# Fitting a nanobody to a Neoehrlichia cytoskeletal protein

How does a binder cover greasy side chains when acidic groups and exposed backbone lie right beside them? Burying hydrocarbon is favorable, but burying a polar group without a partner has a cost. That is the problem posed by this site on a polymer-forming cytoskeletal family protein from Neoehrlichia.

Target sequence: MIDFIECEAFVTHHGNNAQDVQYHGNVNVDYNGTFNTNLQLSSEDMVGTHVHVDGVIHINDNTPYLKIHGDIETSQGISTGTGTFYHDIAGRIDDENNIVFQYDGSSEDIKFLFPQV

Starting nanobody: QVQLQESGGGLVQAGGSLRLSCKASGIPVIRYIMTWYRQAPGKERELVALIQFLGITKTVDSVKGRFTISRDNVQNTVYLEMNNLKPEDTAVYYCNARLQGSEVDYWGQGTQVTVSS

Here is the predicted structure of the unmutated complex.
């Protein structure tokens, strides 16, 4: 039986001439470091669009890295293509021993937080 | 019932090596932050090393390069490999388990390590 480590994840999409749109959810990461899930709009009034994220967390020289692929999908599961991203993000361990991945980009911001307490 | 049982302590000459074991029952060590603490006579208990999600480790500066924490998920056991031991490493060593995102922790009874000069 494979157990999971749960993290809280945020993806903020930066729209041209529009307000940022944030997607949020819990991501279950298995002990091989893999995940595959949908993040929902922070407002439940915007049902029908989500960000699909999949990828892997791996360790190199005691440093965690997040390889993440994401795409904005409609409720029918159709990729828009214009919301597709791929990043390899170096993580850090904060003062409370949480594992934090943070990427601040021109098209999107990404945050994965693994709370340890 | 959660139980942590330390073993592997003893008397060793300075420069020597020991391996401590912490066998857990009632919890899977891969799910928990597993920490070794030590307490010398007349001193406060101090963190020595921990291992957490995906095997990421943290080791205090005073033992860095000499002590290595590891785990065996099949045997449900956490180890502390102690090399180049010094008299100031003399202490009772305790195993601690804390569930991610929880205030609940568990303690072993401890194992004595004595390093003679």
């Amino acid at each position: 039986m494979i157990d999971f480590i749960e993290c809280e994840a945020f993806v903020t999409h930066h729209g041209n001439n529009a307000q940022d749109v944030q997607y949020h959810g819990n991501v279950n990461v298995d002990y091989n470091g893999t995940f595959n899930t949908n993040l929902q709009l922070s407002s439940e009034d915007m049902v029908g669009t989500h960000v699909h994220v999949d990828g892997v967390i791996h360790i190199n020289d005691n440093t965690p890295y997040l390889k993440i692929h994401g795409d904005i999908e409609t409720s029918q599961g159709i990729s828009t293509g214009t919301g597709t991203f791929y990043h390899d993000i170096a993580g850090r361990i904060d003062d409370e021993n949480n594992i934090v991945f943070q990427y601040d980009g021109s098209s999107e911001d990404i945050k994965f937080l693994f709370p340890q307490v | 019932q959660v139980q942590l049982q330390e073993s592997g302590g003893g008397l060793v000459q300075a420069g020597g090596s020991l391996r401590l074991s912490c066998k857990a029952s009632g919890i899977p060590v891969i799910r928990y932050i597993m920490t070794w603490y030590r307490q010398a006579p007349g001193k406060e208990r101090e963190l020595v090393a921990l291992i957490q999600f995906l095997g990421i480790t943290k080791t205090v500066d005073s033992v860095k390069g000499r002590f290595t924490i590891s785990r065996d998920n099949v045997q449900n056991t956490v180890y502390l490999e102690m090399n180049n031991l010094k008299p100031e490493d003399t202490a009772v060593y305790y195993c601690n388990a804390r569930l991610q995102g929880s205030e609940v922790d568990y303690w072993g009874q401890g194992t004595q390590v004595t390093v003679s000069s």

Nothing here is measured: the structures are modelled, and the binding effects are predictions drawn from them. Residues are numbered sequentially along each chain, not by an antibody scheme, and "position" always refers to the binder. Each step modifies the best design so far, called the reference.

## The hydrophobic patch and its rim

Step 1 changes I to W at position 30, F to I at 53, L to F at 54 and G to R at 101. Per the model, binding moves upward. In CDR1, W30 extends a contact with target Y31 to D3, I5 and D30. In CDR2, I53 trades target V29 for I99 while keeping I5 and F114. F54 spans target I5, V29, I57, I99 and F114, where leucine met I57 and I59. In CDR3, R101 forms a salt bridge with target E6 and a backbone hydrogen bond with Q116. Broader packing and charge pairing may both help, but their shares cannot be separated. This variant becomes the reference.

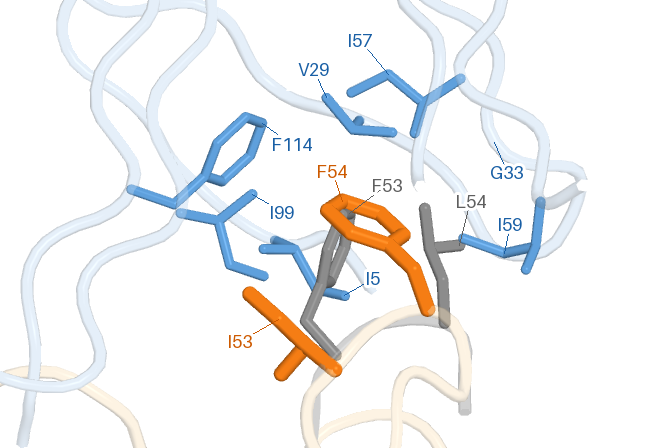
L to F at 54 and F to I at 53 near target I5, V29, I57 and F114, with old side chains gray, new ones orange and target residues blue. These views use one predicted model apiece and draw its polar contacts as dashes; the text follows the consensus of the predictions, so the two can differ.

Step 2 changes W to I at position 30, Q to L at 100 and S to T at 102. Should these be adopted, the target is predicted to be held much more weakly. No reliable pose emerges, so we can reason only from the old contacts. Isoleucine is too small to match the reach of W30, and leucine cannot make Q100's hydrogen bond to the backbone of target E6.

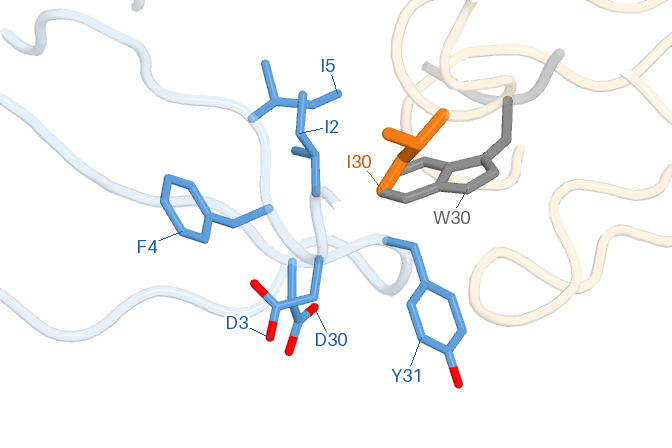
W to I at 30 beside target D3, I5, D30 and Y31.

Step 3 modifies the binder through I to L at positions 53 and 56, K to R at 58 and R to M at 98, and its modelled affinity falls. The new pose is uncertain. The isoleucines cover target I5, I99 and F114, and I59, P64 and I93, respectively, so altered branching may spoil their fit. K58's hydrogen bond to target N97 and R98's contact with V117 are also at stake.

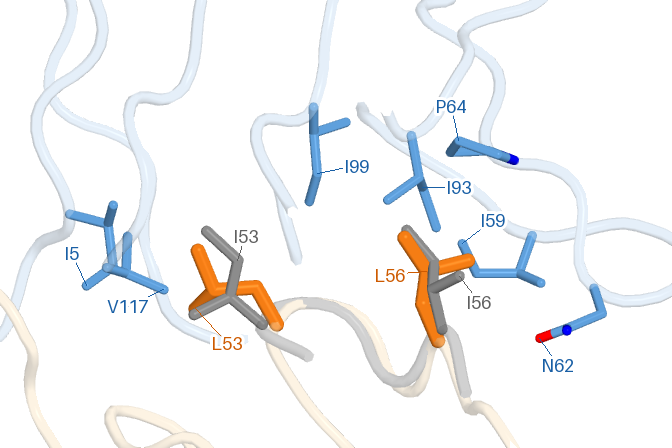
I to L at 56 and 53 near target I5, I59, P64, I93 and I99.

Step 4 changes only I to A at position 56. The variant's predicted affinity is lower than the reference's. Although the model cannot place it confidently, a lone methyl group presumably leaves target I59, P64 and I93 poorly covered.

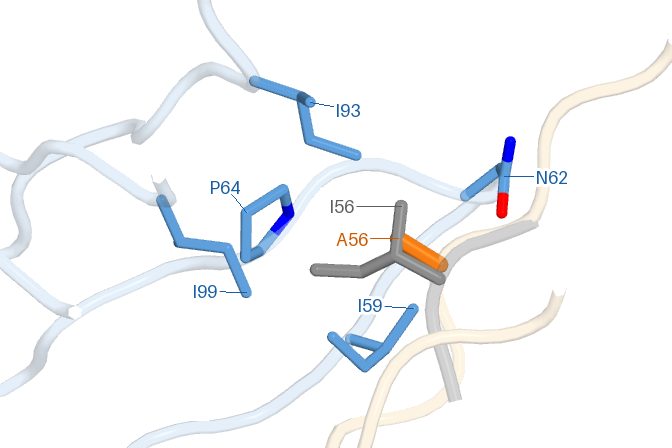
I to A at 56, laid onto the reference pose, near target I59, P64 and I93.

## CDR1 and the polar edges

Step 5 combines W to I at position 30, Q to S at 52 and R to H at 101. Together they severely compromise predicted affinity, leaving no dependable pose. Besides the loss of the large ring, serine may be too short for Q52's hydrogen bond to the backbone of target N97. Histidine, mostly neutral, is a poor substitute in the salt bridge with target E6.

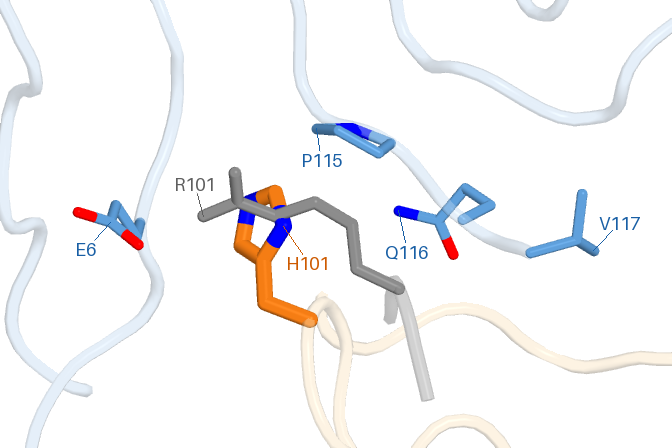
R to H at 101 beside target E6, P115 and Q116.

Step 6 changes W to Y at position 30, and the expected effect is weaker binding. The pose is unresolved, but this single change suggests that being aromatic is not enough. Tryptophan's larger double ring may be needed to stretch from target D3 and I5 to D30 and Y31.

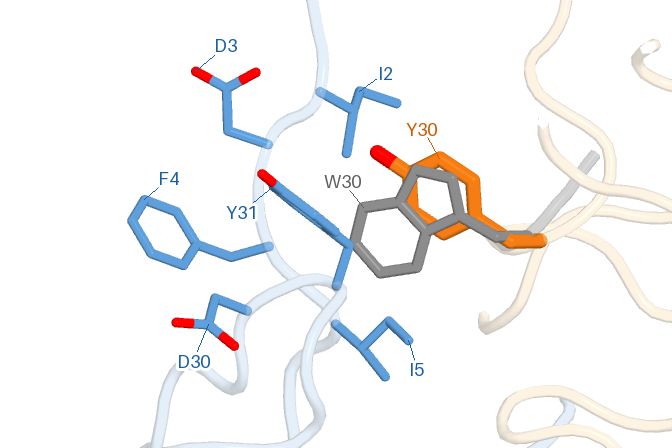
W to Y at 30 near target D3, I5, D30 and Y31.

Step 7 changes W to E at position 30, R to W at 31, I to H at 56 and T to Y at 57. Per the model, binding drops steeply, with no trustworthy pose. Glutamate would bring negative charge toward target D3 and D30, and histidine would put a polar ring on a greasy surface. The hydrogen bonds from R31 to target F4's backbone and from T57 to target N62 may suffer too.

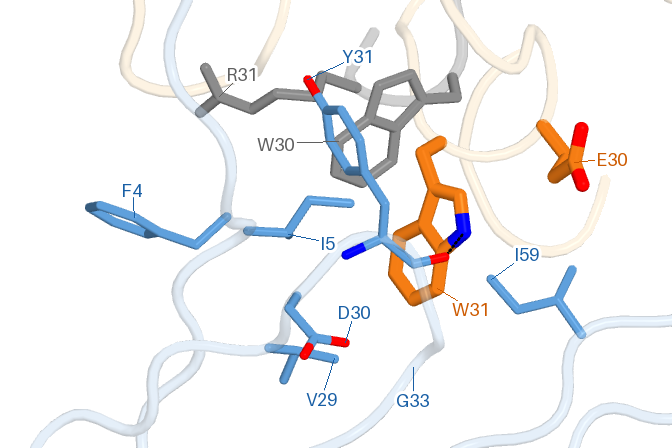
R to W at 31 and W to E at 30 near target F4, I5, D30 and Y31.

## CDR2 and its neighbors

Step 8 changes I to V at position 53. With it, the target should be held about equally tightly, according to the model. Valine keeps target I5 but loses I99 and F114. F54 touches both in the reference, which may explain the tolerance. The reference keeps isoleucine.

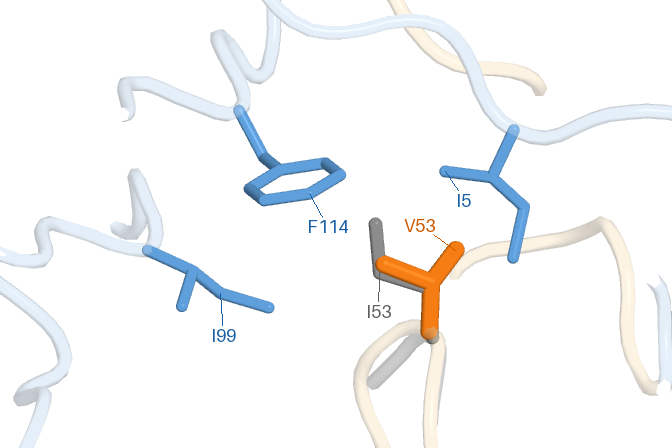
I to V at 53 beside target I5, I99 and F114.

Step 9 brings I to T at position 33, F to Y at 54, T to N at 57 and S to G at 102, and computed affinity falls sharply. No convincing pose is found. I33 and S102 have little contact to lose, so suspicion falls on a hydroxyl entering the hydrophobic patch at 54, or on disturbed bonding to target N62 at 57. Neither is tested alone.

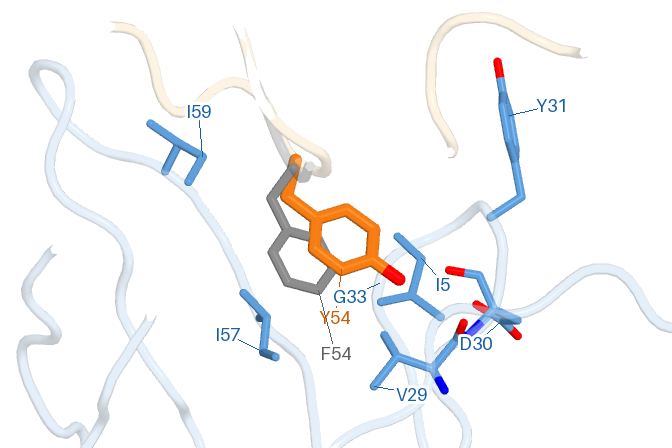
F to Y at 54, laid onto the reference pose, near target I5, V29, I57 and I59.

Step 10 changes R to L at position 31, I to L at 33 and Q to I at 52. The variant's predicted affinity is much higher. L31 gives up contacts with target D3 and F4, including a backbone hydrogen bond, and rests against I2 and I5. I52 loses glutamine's bond to the backbone of target N97 but nestles against N97 and I99. L33 only grazes target V117. Elsewhere, K58 gains a bond to target D94's backbone and T57 loses one to N62. Extending the nonpolar surface apparently outweighs the lost bonds. All three changes enter the reference.

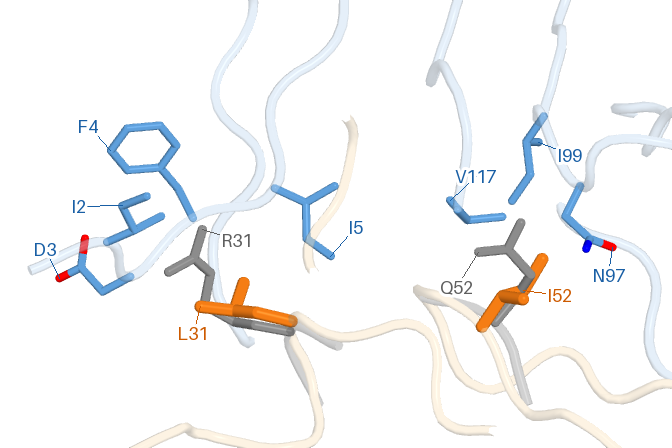
R to L at 31 and Q to I at 52 near target I2, I5, N97 and I99.

Step 11 combines L to I at position 33, I to F at 53, F to L at 54 and I to Y at 56. The set badly compromises modelled affinity. F53 picks up target V29 but loses I99 and V117. L54 retreats to target G33, I57 and I59, and Y56 gains N62 but abandons I59 and P64. Position 33 stays marginal, while W30 slips off target I5 and K58 loses its bond to D94. The patch seems better served with the ring at 54 than at 53.

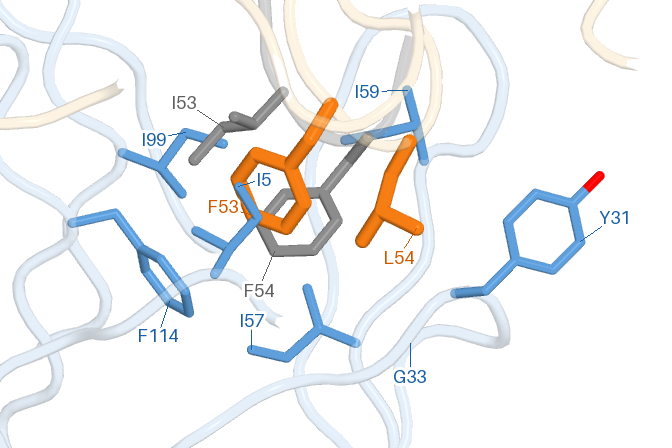
F to L at 54 and I to F at 53 among target I5, I57, I59 and F114.

## CDR3 and the surrounding contacts

Step 12 changes S to N at position 102, and the predicted effect is weaker binding. Neither residue touches the target consistently, so the contacts do not explain this result.

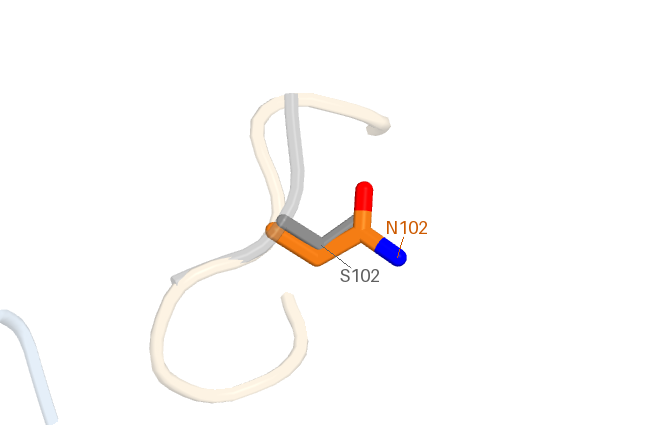
S to N at 102, with no target residue close enough to draw.

Step 13 changes L to M at position 33, I to E at 53, Q to D at 100 and S to T at 102. Per the model, binding moves far downward, and the pose is uncertain. Burying glutamate against target I5, I99 and F114 is a plausible cost, since none can compensate its charge. The other changes replace residues with little contact, though they may contribute.

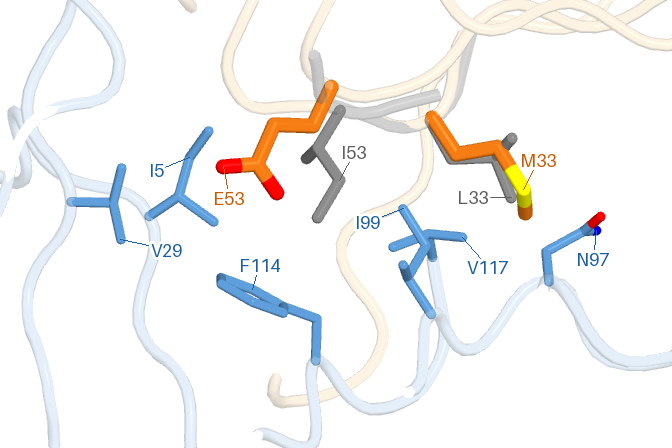
I to E at 53 and L to M at 33, laid onto the reference pose, near target I5, I99, F114 and V117.

Step 14 changes I to M at position 56. Should it be adopted, the model expects a far weaker hold on the target. It offers no firm pose. Methionine is hydrophobic but flexible and unbranched, so this result, like alanine's, suggests that target I59, P64 and I93 favor isoleucine's particular shape.

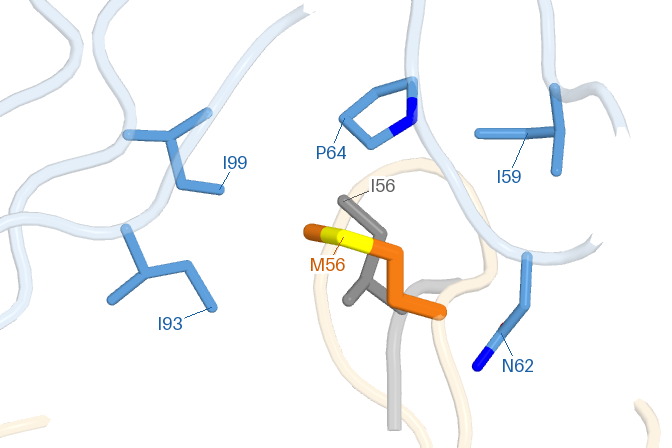
I to M at 56 beside target I59, P64 and I93.

Step 15 restores starting residues through I to Q at position 52, F to L at 54 and R to G at 101, and predicted affinity falls steeply. The variant cannot be placed reliably. R101 only brushes the target in this reference, so losing F54's broad coverage, or I52's contact with target N97 and I99, seems the likelier cause.

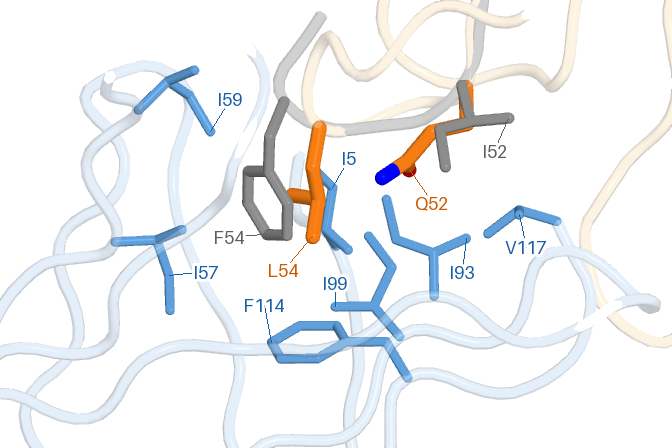
F to L at 54 and I to Q at 52, laid onto the reference pose, near target I5, I57, I99 and F114.

Step 16 changes L to R at position 99. The variant's computed affinity is much higher than the reference's. Leucine scarcely reaches target I2, whereas arginine forms a salt bridge with E6 and a hydrogen bond to the backbone of F4. Its long, charged side chain appears well suited to this polar edge. Nearby, L31 trades target I2 for D3, L33 settles against Q116 and Q100 against E6. The change is kept.

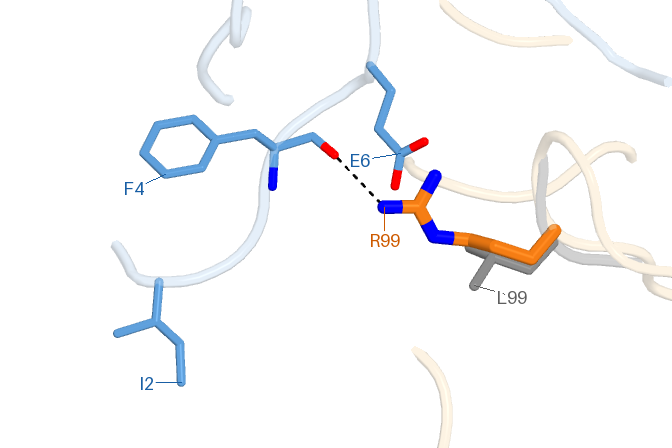
L to R at 99 beside target I2, F4 and E6.

## What the target asks of a binder

The best design carries the changes from steps 1, 10 and 16. It has a confidently modelled interface and is predicted to bind far better than the start.

Final nanobody: QVQLQESGGGLVQAGGSLRLSCKASGIPVWLYLMTWYRQAPGKERELVALIIIFGITKTVDSVKGRFTISRDNVQNTVYLEMNNLKPEDTAVYYCNARRQRSEVDYWGQGTQVTVSS

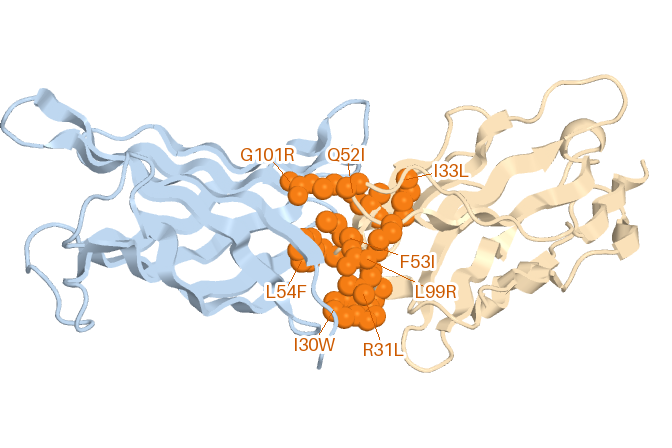
The final complex, with the target pale blue, the binder pale orange and side chains that differ from the start as orange spheres.

The predictions favor a hydrophobic CDR2. Binder F54 spreads over target I5, V29, I57, I59, I99 and F114, with isoleucine at 52, isoleucine or valine at 53, and isoleucine at 56 against target I59, P64 and I93. In CDR1, they favor tryptophan at 30, reaching target Y31, with leucine beside it at 31. Support for 30 and 56 comes from single changes, while that for 31, 52 and 54 comes from combinations.

At the edges, the model favors polar partners: above all arginine at 99 for target E6 and the backbone of F4, accompanied by T57 at target N62, K58 at N97, and Q100 and R101 along P115 and Q116. It disfavors smaller residues at 30, alanine or methionine at 56, asparagine at 102, and combinations that put acidic or polar groups on the hydrophobic patch.